Q: The target is the transcriptional regulator MraZ from Candidatus Dojkabacteria: MLIGEYEGKITEKNRLAVPARVRSEFKSGLIVSRGYEGCLLLLDGTRWKQLIEVVTAKPLLQMSIRDTMRFLVGGAHQVELDAQGRFVIPSSLKDYAELDQDVVFVSVLDWVEIWDRQRWLTKLSDLAGSASDIAERLMQDYEK

The starting minibinder is: ENPIVEYILSEGLLEDLEERIMELARIIDSGEATENTFFDFIFTTLIYLTAKEEYERRQRERQ

Modelled complex:
């Protein structure tokens, strides 16, 4: 099970090393795609196939399956790790996630998000503020 | 073991996750989906698949 955050750096030719602890969880191929809120999503190939099977199952999506598949599959790339555990980040995904040189791998259950480091720090700062606001609202509701 | 997966299984929430996935699918089919709706659908499905896999693993161990 993956826990925590792992720092990384994009090197020459858009290569990004996947930390060894992260690599050990991805044994059926490596899929990189667009993620939530402008991050990248890193999935094991088996999980990605299962996701596609759910999305295409009837009667779950009756009218919008093509748009859903375009959203999900159109940005997905199967990538290969070199001998040093690096993959080449597709240019479109690097642009989508606004990746500079410093990135953070963020563990989420059995998949990983890849964030630009500065955007991740800003997000953590915003989340800390929101948590404080939420706590204040809960205390007010509790008193009622 | 992941605490979120343990919570889902101990509270019997797999069916609730299925219902949420179906609700998100209806929003997408209605034409009211935003980009976040698609990501919510994908993310909820991934959580469900992880929890379901652990549930099935536990059933196999009992045999």
């Amino acid at each position: 099970m993956l826990i925590g955050e792992y720092e990384g750096k994009i090197t020459e030719k858009n290569r990004l090393a996947v930390p060894a602890r992260v690599r050990s969880e991805f044994k059926s191929g490596l899929i990189v795609s667009r993620g939530y809120e402008g991050c990248l999503l890193l999935l094991d190939g088996t999980r990605w196939k299962q996701l596609i099977e759910v999305v295409t199952a009837k009667p779950l999506l009756q009218m919008s399956i093509r748009d859903t598949m375009r959203f999900l599959v159109g940005g997905a790339h199967q990538v290969e790790l070199d001998a040093q555990g690096r993959f080449v980040i597709p240019s479109s995904l690097k642009d989508y996630a606004e990746l500079d040189q410093d990135v953070v791998f963020v563990s989420v259950l059995d998949w990983v998000e890849i964030w630009d480091r500065q955007r991740w720090l800003t997000k953590l700062s915003d989340l800390a503020g929101s948590a404080s606001d939420i706590a204040e609202r809960l205390m007010q509701d509790y008193e009622k | 073991e992941n605490p979120i997966v343990e919570y889902i299984l101990s509270e019997g929430l797999l069916e609730d996750l299925e219902e949420r996935i179906m609700e998100l699918a209806r929003i997408i089919d209605s034409g009211e989906a935003t980009e976040n709706t698609f990501f919510d659908f994908i993310f909820t499905t991934l959580i469900y698949l992880t929890a379901k896999e652990e549930y099935e693993r536990r059933q196999r161990e009992r045999q």

A: All structures and binding effects here are model predictions, not experimental findings.

Q: Does a candidate with N2H, N36D and T45I count as a stronger binder, a weaker one or no change?

A: Stronger, by prediction, so it becomes the running best. In the binder's third helix, Ile45 replaces a polar threonine against the target's Leu51 and Val54, plausibly a better hydrophobic match. Asp36 rests against target Tyr36, which asparagine only grazes, while His2 keeps the contacts with target Met1 and Leu109. No swap can be credited alone.

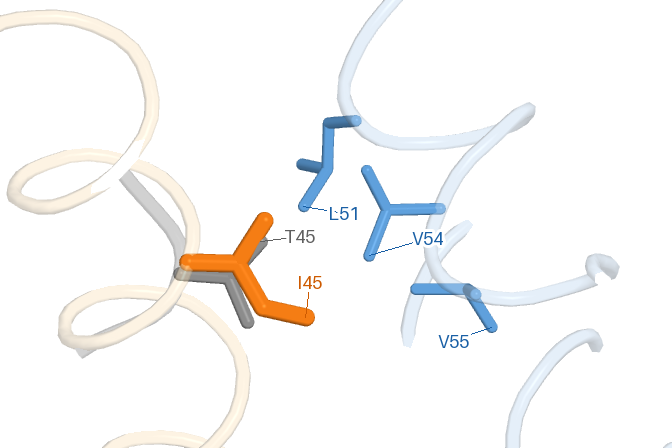
T45I beside target Leu51, Val54 and Val55, with the old side chain gray, the new one orange and target residues blue. In every panel, a dashed line is a polar contact in that particular model; a bond that most other predictions lack is treated as absent in the text.

Q: With M22R, E35D and L46Q, is binding tighter or looser than for the running best?

A: Far looser in the prediction, with no reliable bound arrangement. Binder Leu46 normally nestles among the target's Leu43, Arg47, Leu51 and Trp111, so polar glutamine may suit that largely oily pocket poorly. The other swaps, near target Leu60 and Phe71, could also contribute.

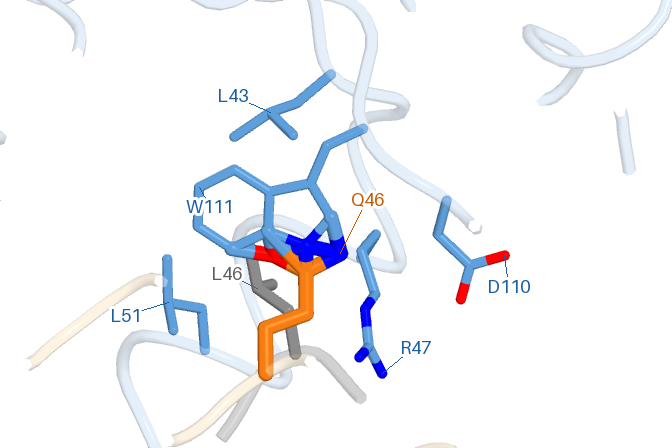
L46Q among target Leu43, Arg47, Leu51 and Trp111.

Q: Can E35V, T50S and E53K be regarded as beneficial?

A: No, they are predicted to be detrimental. Binder Val35 still touches target Phe71, and Ser50 keeps the hydrogen bond to target Asp110, though with less packing. The likelier culprit is Lys53, which turns a salt bridge with target Arg47 into a meeting of positive charges.

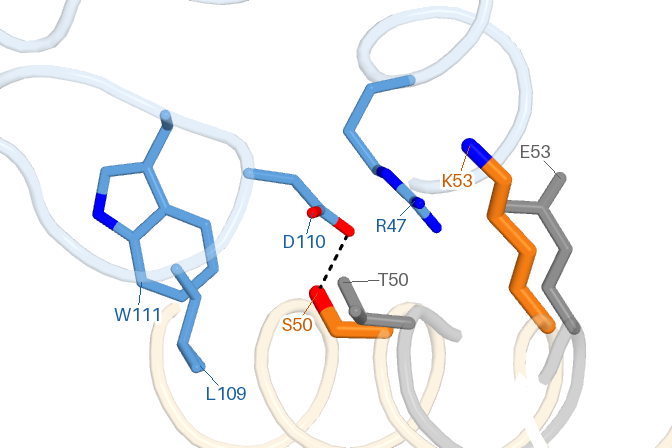
T50S and E53K near target Arg47 and Asp110.

Q: Is F43Y a swap I'd regret ordering?

A: No, it improves predicted binding and joins the running best. Binder Phe43 lies against the target's Tyr36, Leu41 and Trp111. Tyrosine keeps the first two contacts and adds hydrogen bonds to the target's Tyr36 backbone and Glu113. The site appears to reward a ring whose tip can satisfy polar partners.

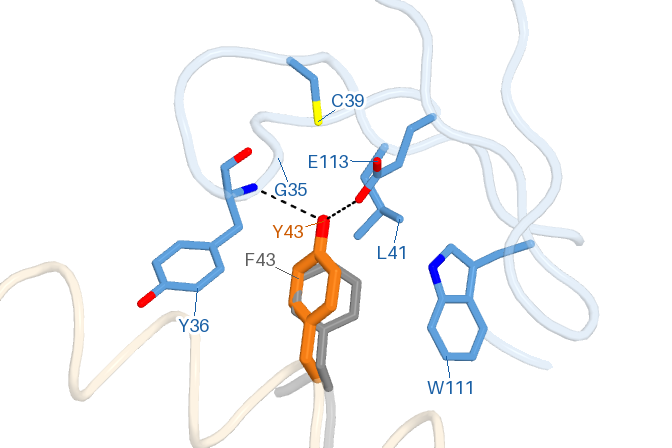
F43Y with target Tyr36, Leu41, Trp111 and Glu113.

Q: Is D29I likely to strengthen binding?

A: No, it is expected to weaken it greatly. Asp29, in the binder's second helix, hydrogen bonds to the backbone of the target loop formed by Gln62, Met63 and Ser64, and to the Ser64 side chain. Isoleucine touches target Leu60 and Met63 but cannot make those bonds. Binder Ile21, Ala25 and Ile28 also lose packing, suggesting that the aspartate anchors this helix.

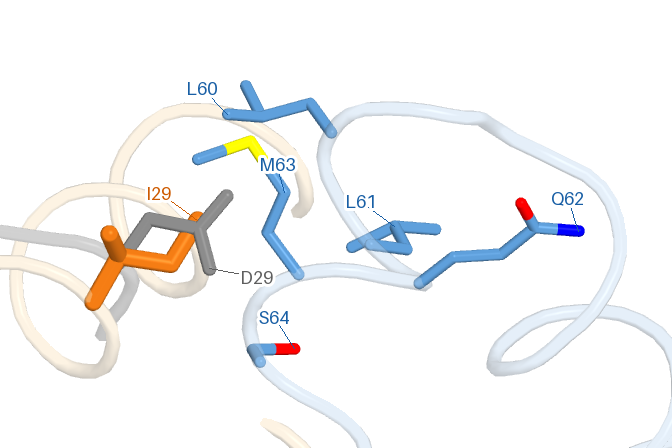
D29I beside the target loop from Leu60 to Ser64.

Q: How would you describe the impact of E1S, A25G and F39I?

A: Strongly negative, the predictions say. Binder Phe39 spans the target's Arg34, Gly35, Tyr36 and Phe71, whereas isoleucine reaches only Gly35 and Tyr36. Binder Gly25 gives up alanine's contact with target Leu60 and may loosen its helix. Either loss could matter, while position 1 has little contact to lose.

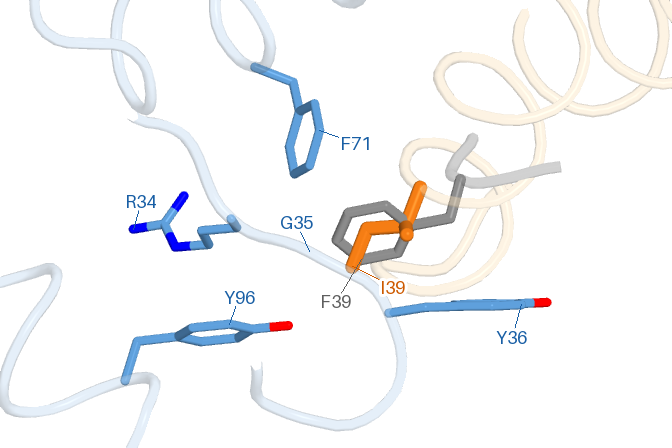
F39I near target Arg34, Gly35, Tyr36 and Phe71.

Q: Where does E1G belong: stronger, weaker or no change?

A: Essentially no predicted change, so the running best stays. Glu1, at the binder's tip, only brushes target Met1, and glycine makes no lasting contact, so little seems to be at stake.

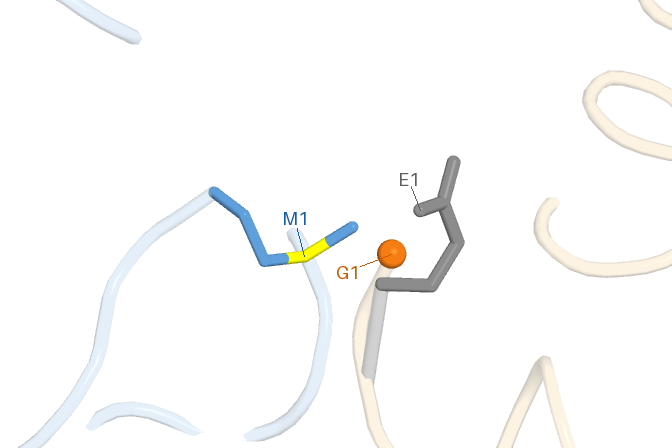
E1G near target Met1.

Q: Does a candidate with D29N, Y43F and L46Q hold the target more tightly or more loosely?

A: Much more loosely, as modelled, and its placement is uncertain. Binder Asn29 removes the charge facing the target loop, Phe43 lacks the hydroxyl that reaches target Glu113, and Gln46 puts an amide where leucine meets target Leu51 and Trp111. Their shares of the damage cannot be separated.

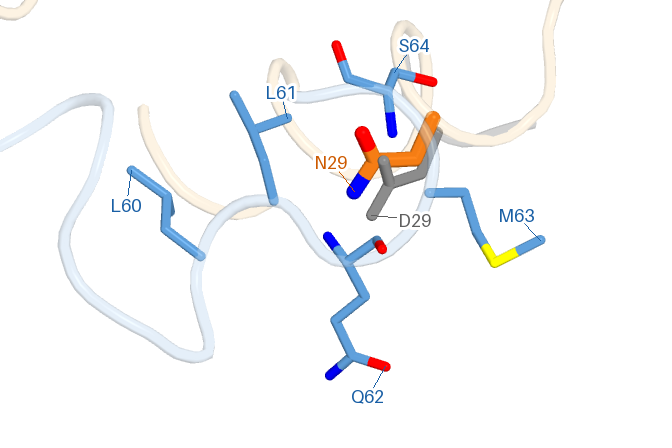
D29N, laid onto the earlier design's pose, beside target Gln62, Met63 and Ser64.

Q: Do D36K, F39L and E53D help engage the target?

A: No, their computed effect is harmful. Binder Lys36 loses aspartate's contact with target Tyr36, and Leu39 keeps most of phenylalanine's neighbors but misses target Arg34. Asp53 preserves the salt bridge to target Arg47, so lost packing seems the better explanation. A new hydrogen bond from binder Glu35 to target Tyr96 does not rescue the candidate.

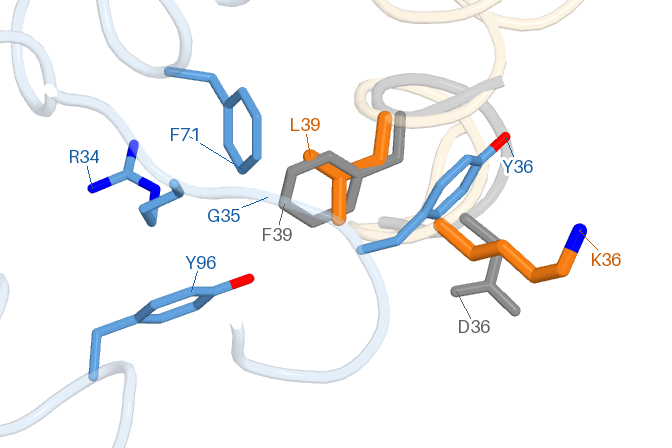
F39L and D36K near target Arg34, Tyr36 and Phe71.

Q: Would I regret ordering V5I, Y7F and Y43F?

A: Probably, since predicted binding gets worse. Binder Ile5 gains contact with target Leu109, and position 7 stays off the interface. Phe43 touches target Leu41 and Trp111 but forfeits both of tyrosine's hydrogen bonds. That is the likely cause, given the benefit of F43Y alone.

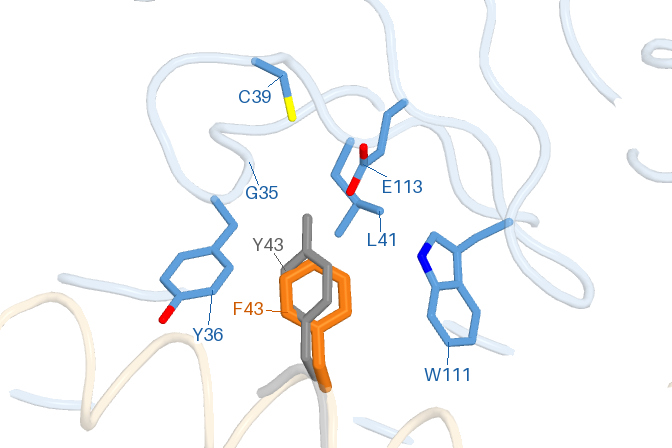
Y43F with target Tyr36, Leu41, Trp111 and Glu113.

Q: Are H2M, L49W and E53Y likely to strengthen binding?

A: No, they are predicted to weaken it sharply. Binder Met2 keeps histidine's contacts, but Tyr53 trades the salt bridge with target Arg47 for a hydrogen bond to target Gln50. Bulky Trp49 meets target Val54 instead of Arg47. Binder Tyr43 and Leu46 also lose some packing, so the larger rings may unseat the helix.

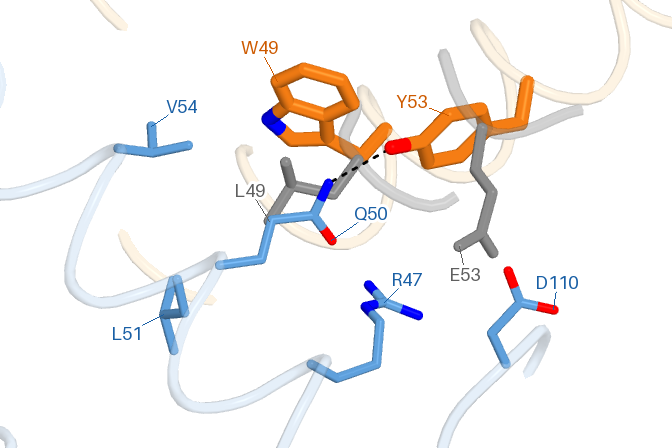
L49W and E53Y near target Arg47, Gln50 and Val54.

Q: What impact do F39H, L49D and T50H have?

A: A very negative one, by prediction, leaving no trustworthy complex to inspect. In the running best, Phe39 lies against target Tyr36 and Phe71, Leu49 against target Arg47 and Gln50, and Thr50 bonds to target Asp110. Making the first two more polar and the third bulkier could disturb all three sites.

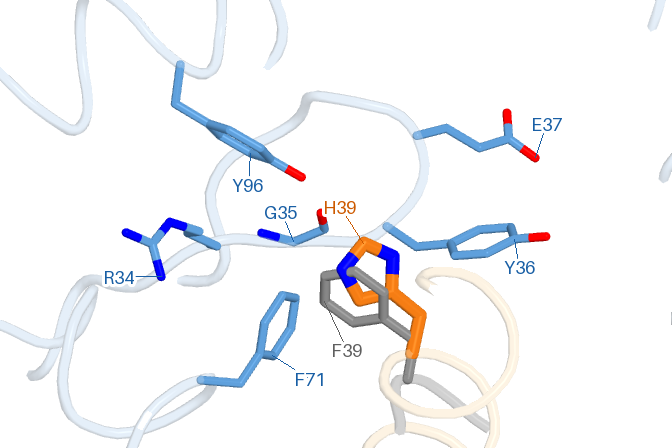
F39H near target Arg34, Tyr36 and Phe71.

Q: Which bin takes Y43K: stronger, weaker or unchanged?

A: Much weaker, as computed. Lysine might seem a natural partner for target Glu113, but no salt bridge appears, and it merely skims target Trp111. The ring's packing and the hydroxyl's bonds both vanish, and a flexible positive side chain is apparently no substitute.

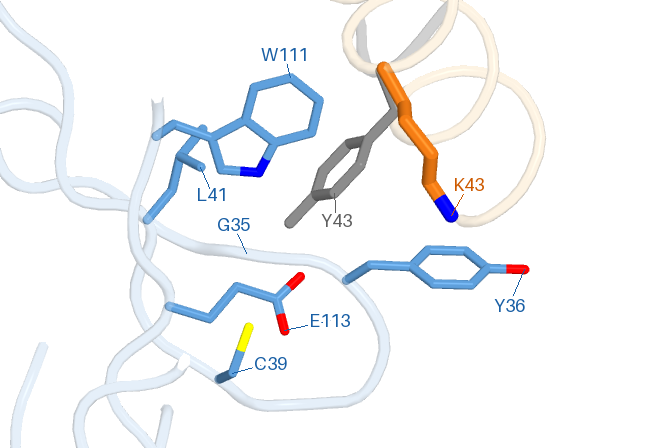
Y43K with target Tyr36, Leu41, Trp111 and Glu113.

Q: Do I4T, L49R and E53Q make binding tighter or looser?

A: Far looser is the prediction, with no dependable binding position, so the old contacts are the only guide. Binder Thr4 offers target Leu109 less hydrophobic surface than isoleucine. Arg49 would put a positive charge beside target Arg47 just as Gln53 removes its salt bridge, a plausibly costly combination.

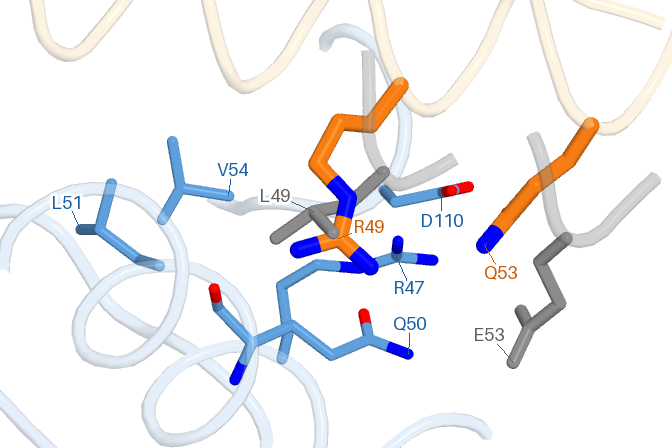
L49R and E53Q near target Arg47, Gln50 and Asp110.

Q: Can D40L, F41Y and L46Y be considered beneficial?

A: No, they are predicted to be highly detrimental, and the candidate finds no convincing fit. Binder Tyr46 may crowd leucine's pocket by target Leu43 and Trp111, while Tyr41 would bring a hydroxyl toward the target's oily Val55, Leu60 and Leu61. Binder Asp40 has only a glancing contact with target Tyr36, but its swap cannot be ruled out.

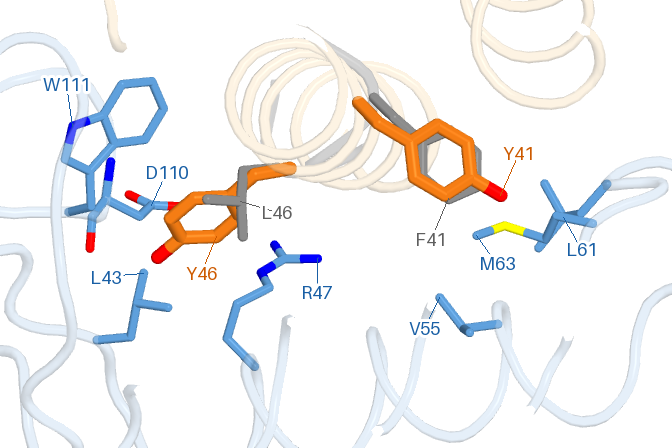
L46Y and F41Y near target Leu43, Val55, Leu61 and Trp111.

Q: Would ordering F38Y, F41L and I47T be cause for regret?

A: Not really: predicted binding is about the same, and the running best stays. Binder Tyr38 keeps the contacts with target Thr68 and Phe71. Leu41 loses phenylalanine's steady contacts, and Thr47 keeps target Leu109 but loses Trp111. The contacts don't explain why this costs so little.

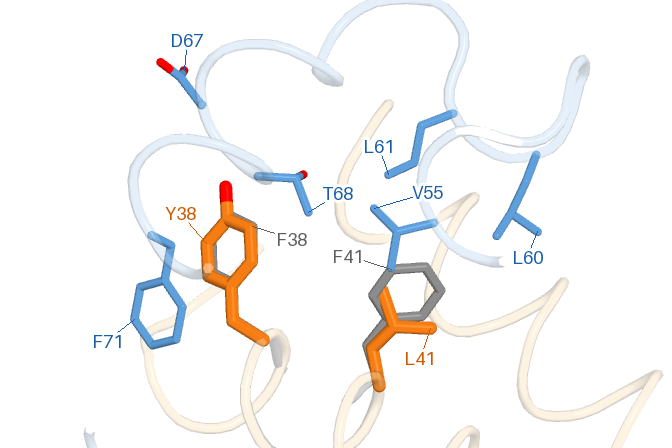
F38Y and F41L near target Val55, Leu60, Thr68 and Phe71.

Q: Which design is best overall?

A: The one carrying N2H, N36D, F43Y and T45I, which is predicted to bind far better than the start, with a confidently modelled interface: EHPIVEYILSEGLLEDLEERIMELARIIDSGEATEDTFFDFIYTILIYLTAKEEYERRQRERQ

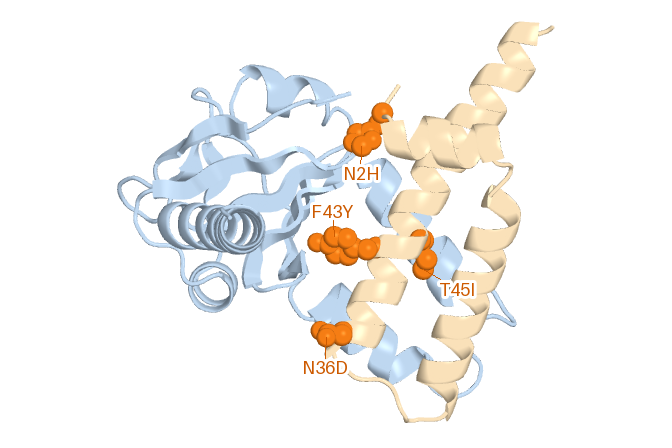
The final complex, with the target pale blue, the binder pale orange and the side chains from N2H, N36D, F43Y and T45I as orange spheres.

Q: What does this target want from a binder?

A: The predictions most clearly favor two binder residues, each tested alone: Asp29, bonding to the target loop from Gln62 to Ser64, and Tyr43, combining ring packing with bonds to the target's Tyr36 backbone and Glu113.

Evidence from combined swaps is less direct. It favors a hydrophobic face on the binder's third helix, with Phe39, Ile45, Leu46 and Leu49, and an acidic residue at 53 facing target Arg47. Binder position 1 tolerates glycine, and Tyr38, Leu41 and Thr47 are tolerated together.

The predictions argue against removing the hydrogen bonds at binder positions 29 and 43 and, more tentatively, against replacing Phe39, putting polar or oversized side chains at 46 and 49, or bringing positive charge close to target Arg47.